# Reshaping a two-helix minibinder against PSF3

The starting design is a 72-residue minibinder whose two helices lie against the DNA replication complex GINS protein PSF3 from Mucorales.

Target sequence: MENDEYYDIDSILAEHTKLPCIFLHDVDAEANVQGDDSIIRANTRIELPYWMAKTLAQFTLPNGEKLLTVEIPKTYGRRVRNALAASALNVDFRVLCPYFYTFGTKLVELVMDEDLAPTLSEAFKTRLKEIMDFSQSGVNVVGQDFLQKLDETENECNAEGRTTQQ

Starting binder: NEEEIEYFRRLEFLIQSIYREIERKAVEFFSSNDDASEEEEEEFERDIRRLRRLLLRLLRRFRAILIRRLAQ

This is the structural model for those sequences.
Amino acid sequence: MENDEYYDIDSILAEHTKLPCIFLHDVDAEANVQGDDSIIRANTRIELPYWMAKTLAQFTLPNGEKLLTVEIPKTYGRRVRNALAASALNVDFRVLCPYFYTFGTKLVELVMDEDLAPTLSEAFKTRLKEIMDFSQSGVNVVGQDFLQKLDETENECNAEGRTTQQ
Amino acid sequence: NEEEIEYFRRLEFLIQSIYREIERKAVEFFSSNDDASEEEEEEFERDIRRLRRLLLRLLRRFRAILIRRLAQ
Repeated sequence: MENDEYYDIDSILAEHTKLPCIFLHDVDAEANVQGDDSIIRANTRIELPYWMAKTLAQFTLPNGEKLLTVEIPKTYGRRVRNALAASALNVDFRVLCPYFYTFGTKLVELVMDEDLAPTLSEAFKTRLKEIMDFSQSGVNVVGQDFLQKLDETENECNAEGRTTQQ
Repeated sequence: NEEEIEYFRRLEFLIQSIYREIERKAVEFFSSNDDASEEEEEEFERDIRRLRRLLLRLLRRFRAILIRRLAQ
């Protein structure tokens, strides 16, 4: 039987994205998630893929303490947030993170950052408006440069907007 | 013991390998097949579905082992 459903490759690959993690406790060599025989010392910063970081971040030690915390990656850091606030259309998601919204949504559930979700929402609304304006007005120079900076969610919206206009 | 430790490390390697294979297949399909046939699209989708199914099974096993080792 043939499966006609489109499989979301972006979501799969987003889970392989590395995240900065800080271990709050020593981890014995036998439980070392990096696969070497060394002890992970408390306050060590290690880059882990999302699928591993999610499990470790949800793990609670027998004493009720967390094993590690997940830091906000640079992709969603202060510099990027400032750039989005100053000029959302000039941020190049193709270079920065083609899965910016997909991975950002996963990250909202994992990190303790109340501003991340609003930042994603405001960026999406602002940029989506420009995508829709371009599809209605046809060609413009700013719009063409901007269309080369879209993440994959925005590319899907752009393609759908063109189909609807036609 | 050493056998369990090696099994855990090999499981991590397999998981990483499957992610890389999914990425490799996606890059090949989308960069070289602007006008892919329906048969080529179906084969790609079947390959990705098979790899994802294996990946999810391995991730469940990896998580179970990891949690058990951390609880000790």

The binder's first helix runs from the target's E30–D36 loop past W51 to I12 and H16. Its second reaches from target Y7 and I9, across W51 and T55, to F59 and L67.

Every structure here is computed, and each reported effect rests on a prediction of the interface rather than a measurement. Each variant is compared with the reference, the best design so far. Substitutions are always in the binder.

## E to W at position 45

Problem: Binder E45, in the second helix, only grazes target E5. What does tryptophan do here?

Solution: Predicted binding is about the same, and the reference stays. W45 rests against target E5, Y6 and I9, but these added contacts bring no evident benefit.

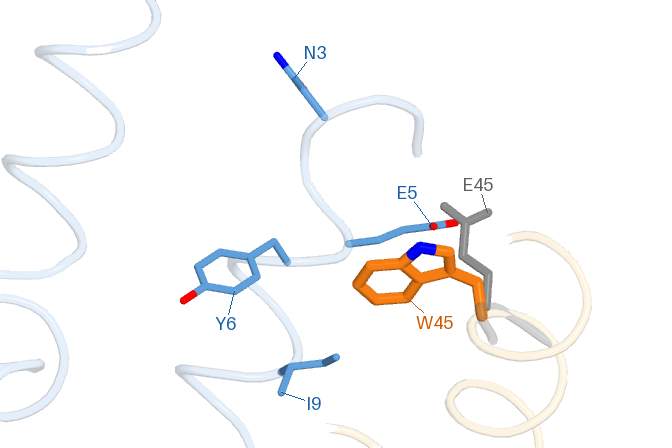
E to W at position 45 near target E5, Y6 and I9, with the old side chain gray, the new one orange and target residues blue. Only one of the repeated predictions is pictured each time, with dashes for its possible hydrogen bonds; only those that persist from model to model count as bonds in the text.

## L to K at position 55

Problem: Binder L55, in the second helix, brushes target I12. How does lysine compare?

Solution: The modelled interaction gets much weaker, with no reliable placement of the binder, so L55 stays. Its light contact hardly explains this, though a charge may disturb nonpolar packing nearby.

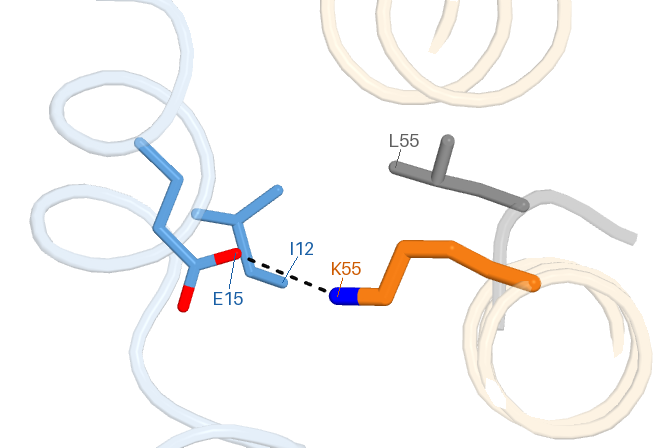
L to K at position 55, with target I12 and E15.

## Y to D at position 19, E to D at 45, I to V at 48, F to I at 62

Problem: Binder Y19 lies against target I12, H16 and W51, E45 grazes E5, I48 meets Y7 and I9, and F62 meets W51 and M52. What follows when all four shrink?

Solution: The set is predicted to diminish binding sharply and is dropped. Its pose is uncertain. Losing aromatic rings beside target W51 is a plausible cause, but no substitution can be singled out.

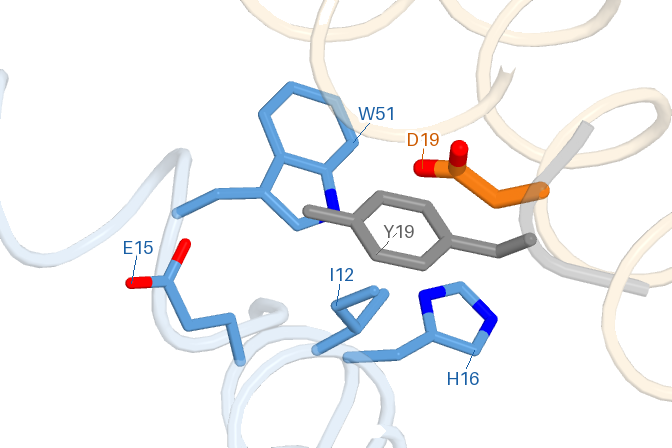
Y to D at position 19, overlaid on the earlier pose, with target I12, E15, H16 and W51.

## F to R at position 8

Problem: Binder F8, in the first helix, lightly touches target N32. How does arginine fare beside this loop?

Solution: Expected affinity falls steeply, and F8 is kept. The variant has no dependable pose, and such a faint original contact leaves the loss unexplained.

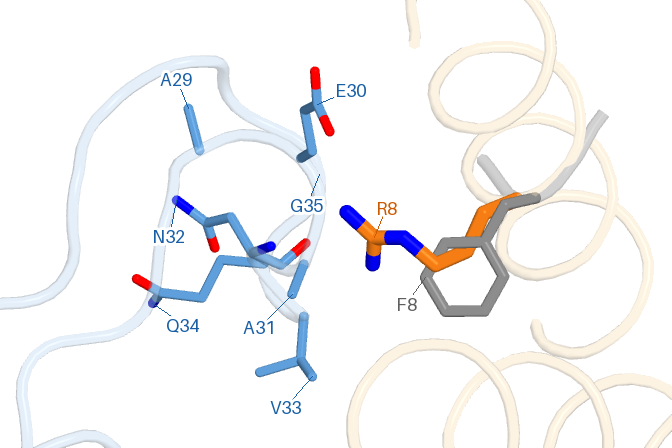
F to R at position 8, overlaid on the earlier pose, with the target loop from A29 to G35.

## R to L at position 9, R to A at 49, R to I at 52, I to T at 67

Problem: Binder R9 hydrogen-bonds to the backbone of target G35 and D36. R49 skims target N3, R52 contacts Y7 and I12, and I67 contacts T55 and F59. What do these substitutions do together?

Solution: They are predicted to diminish binding greatly, and none is kept. The model cannot place the binder convincingly. Leucine cannot make R9's side-chain hydrogen bonds, and removing arginines may suit this acidic target poorly, though the effects are inseparable.

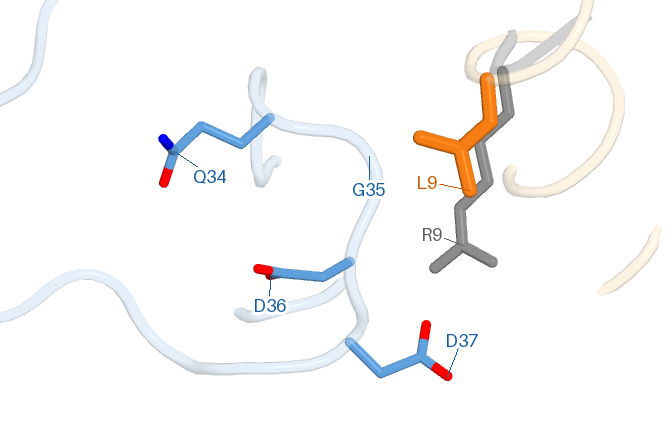
R to L at position 9, overlaid on the earlier pose, with target Q34, G35, D36 and D37.

## R to M at position 63

Problem: Binder R63, in the second helix, leans on target T55. What happens with flexible, uncharged methionine?

Solution: The modelled interaction gets far weaker and no clear pose emerges, so the reference stands. Methionine may lack the breadth of arginine's flat end group, but the contacts do not settle the cause.

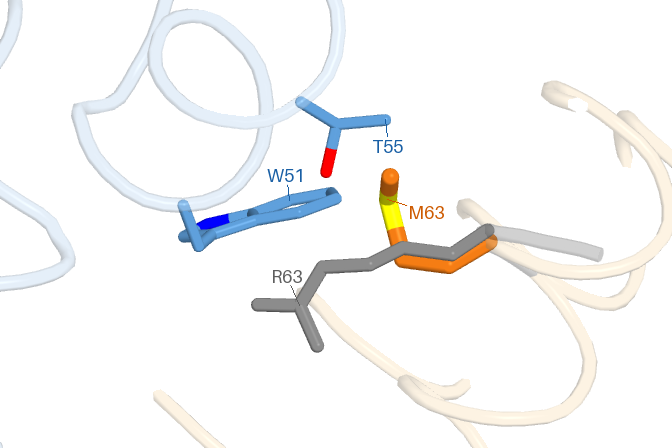
R to M at position 63, overlaid on the earlier pose, with target W51 and T55.

## R to F at position 52

Problem: Binder R52 lies along target Y7 and I12. How does an aromatic ring do there?

Solution: This substitution is expected to reduce affinity and is set aside. The pose becomes uncertain. With target D8 and E15 nearby, a flexible, positive side chain probably fits better.

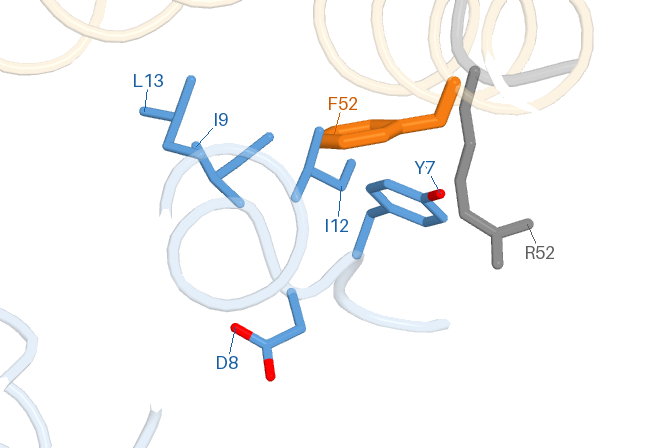
R to F at position 52, overlaid on the earlier pose, with target Y7, D8, I9, I12 and L13.

## I to L at position 15

Problem: Binder I15, in the first helix, sits against target W51. What comes of swapping it for its isomer, leucine?

Solution: Predicted binding drops, with no trustworthy pose, and I15 remains. The two are similarly hydrophobic but branch differently, which suggests that shape matters here.

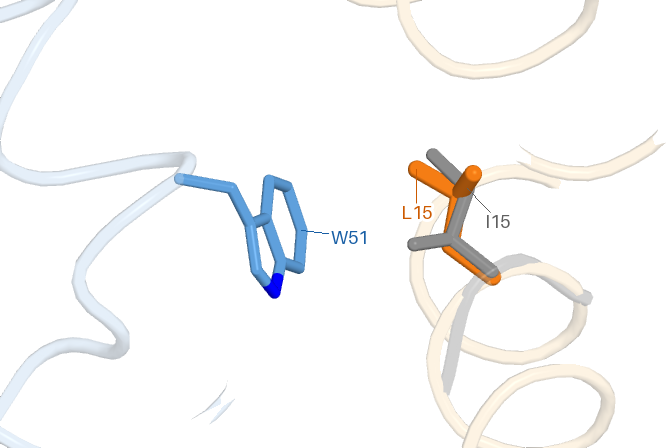
I to L at position 15, overlaid on the earlier pose, with target W51.

## E to R at position 45, L to R at 59, I to L at 67, A to S at 71

Problem: In the second helix, binder E45 grazes target E5, L59 contacts W51, I67 contacts T55 and F59, and A71 brushes F59. What is the combined effect of replacing them?

Solution: The set is predicted to boost binding and becomes the reference. R59 keeps the W51 contact and adds a salt bridge to target E15. L67 retains isoleucine's partners, S71 skims target F59 and P62, and R45 has no lasting contact. Elsewhere, binder R63 reaches W51 and L66 reaches A31, while R69 stops resting on E30. The salt bridge is an appealing explanation, but no variant isolates it.

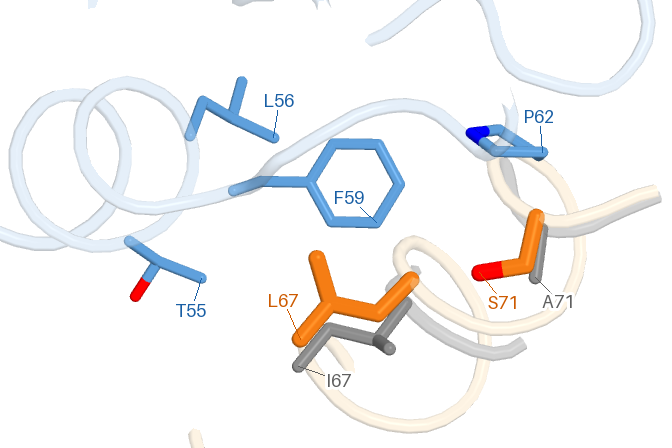
I to L at position 67 and A to S at position 71, with target T55, L56, F59 and P62.

## R to H at position 45

Problem: Binder R45 has no consistent target partner. What does histidine change?

Solution: Expected affinity is essentially level, so R45 stays. H45 lies against target Y7 and hydrogen-bonds to it, and binder I48 also contacts Y7. As with tryptophan, extra contacts at this edge seem to count for little.

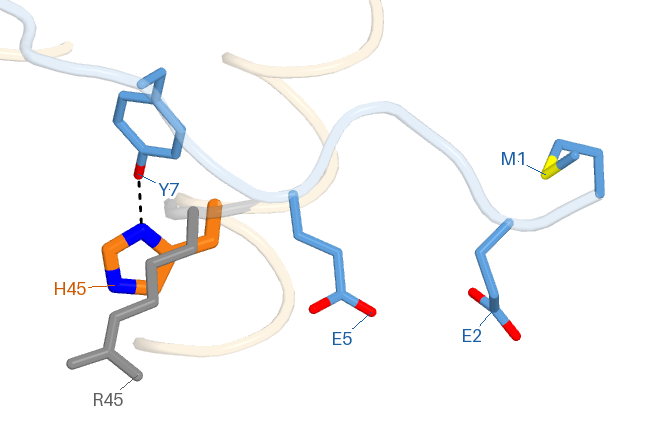
R to H at position 45, with target M1, E2, E5 and Y7.

## E to L at position 12

Problem: In the reference, binder E12 of the first helix only skims target V33, Q34 and G35. How does leucine compare?

Solution: The modelled interaction gets stronger, and L12 is carried forward. It keeps those light contacts and also brushes target W51 and M52, while binder R63 loses W51. The likely benefit is replacing a charge beside a hydrophobic patch with a nonpolar group.

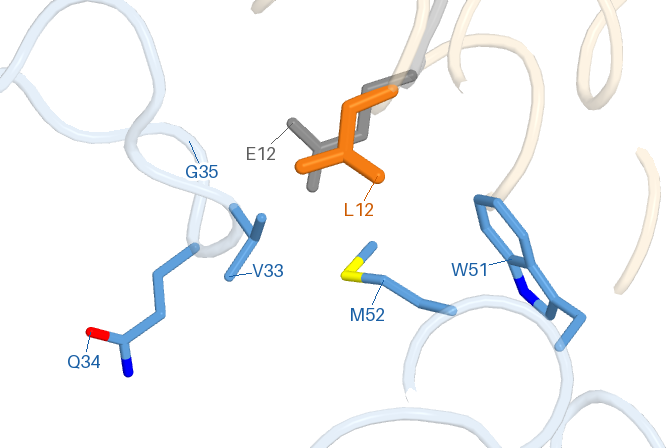
E to L at position 12, with target V33, Q34, G35, W51 and M52.

## R to F at position 63

Problem: Binder R63 now rests on target T55. What does phenylalanine do in its place?

Solution: It is expected to enhance affinity, giving a new reference. F63 covers target W51, M52 and T55. Binder L12 settles onto W51 and Y19 hydrogen-bonds to E15, while binder F44 loses I9 and L67 loses T55. A broad, rigid ring may fill this surface as methionine could not, although methionine was tried in an earlier background.

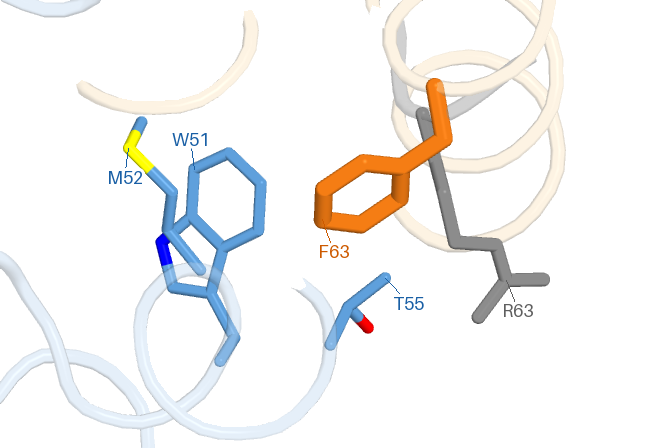
R to F at position 63, with target W51, M52 and T55.

## Y to S at position 19, R to F at 53, F to V at 62, L to D at 70

Problem: Binder Y19 contacts target I12, E15, H16 and W51, and R53 has no regular partner. F62 meets target W51 and M52, and L70 meets A31, F59 and L67. How does this combination fare?

Solution: Predicted binding falls sharply, the pose is unresolved, and the variant is discarded. Lost rings at 19 and 62, or aspartate in a nonpolar pocket, could each contribute.

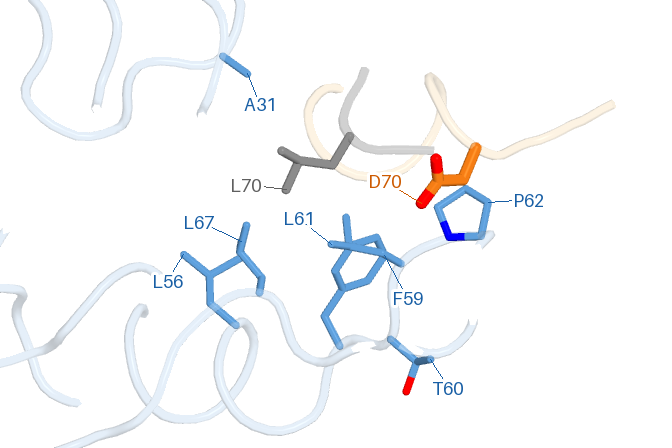
L to D at position 70, overlaid on the earlier pose, with target A31, L56, F59, L61, P62 and L67.

## Y to F at position 19, I to A at 22, I to Q at 48, L to F at 70

Problem: Binder Y19 hydrogen-bonds to target E15, I22 contacts I12, I48 contacts I9, and L70 sits among A31, F59 and L67. What follows from changing all four?

Solution: The modelled interaction gets much weaker, with no credible pose, so the reference holds. The set removes tyrosine's hydroxyl, reduces nonpolar cover on target I9 and I12, and may crowd the pocket at 70. Which matters most is unknown.

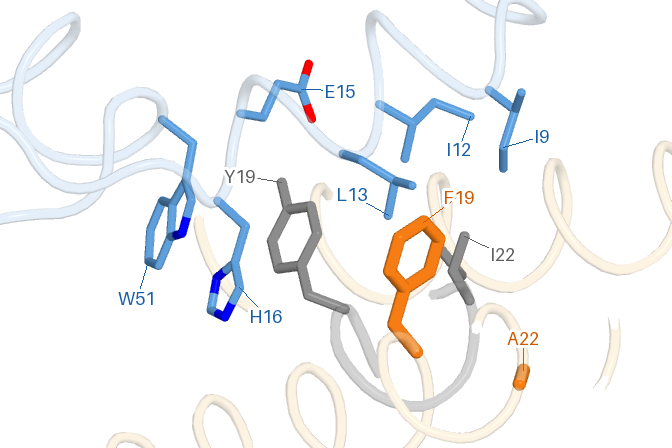
Y to F at position 19 and I to A at position 22, overlaid on the earlier pose, with target I9, I12, L13, E15, H16 and W51.

## I to G at position 5

Problem: Binder I5, early in the first helix, touches target E30. What does removing its side chain do?

Solution: Predicted binding hardly moves, and I5 is retained. G5 makes no persistent contact, suggesting that this peripheral touch contributes little.

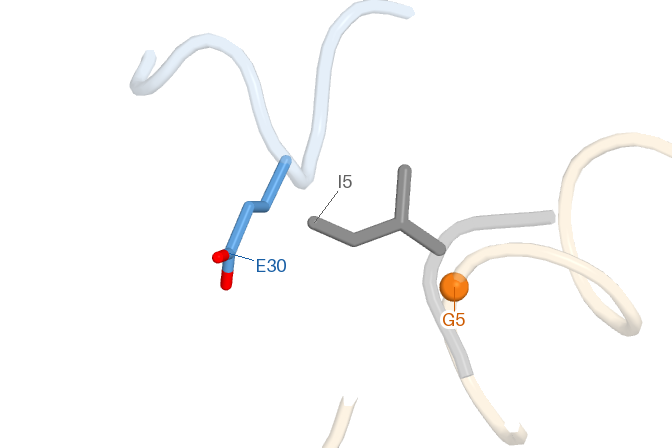
I to G at position 5, with target E30.

## R to K at position 52

Problem: Binder R52 now contacts target I12 and forms a salt bridge with E15. How does lysine compare?

Solution: Expected affinity is about unchanged, and R52 stays. K52 keeps I12 and bridges to target D8 instead. Binder R45 pairs with E5 and F44 regains I9, while Y19 loses E15 and A26 loses I9. Given the phenylalanine result, positive charge seems to matter more than the particular partner.

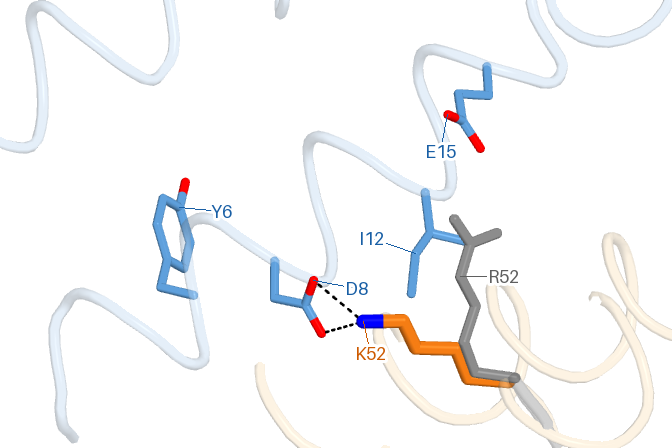
R to K at position 52, with target Y6, D8, I12 and E15.

## The final design

The best design carries L12, R45, R59, F63, L67 and S71. It is predicted to bind far better than the start, with a confidently modelled interface.

Final binder: NEEEIEYFRRLLFLIQSIYREIERKAVEFFSSNDDASEEEEEEFRRDIRRLRRLLLRLRRRFFAILLRRLSQ

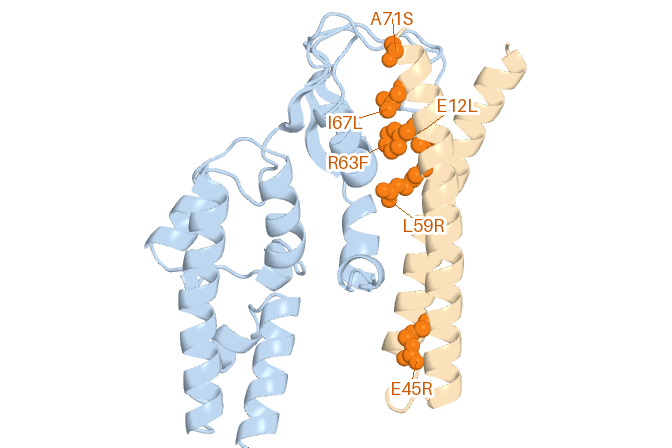
The final complex, with the target pale blue, the binder pale orange and side chains that differ from the start as orange spheres.

## What this target wants

The predictions favor hydrophobic cover around target W51 and M52, with binder L12, I15 and F63 supported by single substitutions, and Y19 and F62 alongside. Nonpolar L66, L67 and L70 line the surface around target A31, L56 and F59, while I22 and I48 cover target I12 and I9. Evidence for these supporting positions comes only from contacts and combined substitutions.

Around that core, the predictions favor positive side chains near acids: arginine or lysine at binder position 52 and, less directly supported, R59 by target E15 and R9 by D37. Positions 5 and 45 appear tolerant.

The predictions argue against arginine at 8, leucine at 15, phenylalanine at 52, lysine at 55 and methionine at 63, and against stripping the rings from 19 and 62 together. Even lightly engaged residues such as F8 and L55 deserve caution.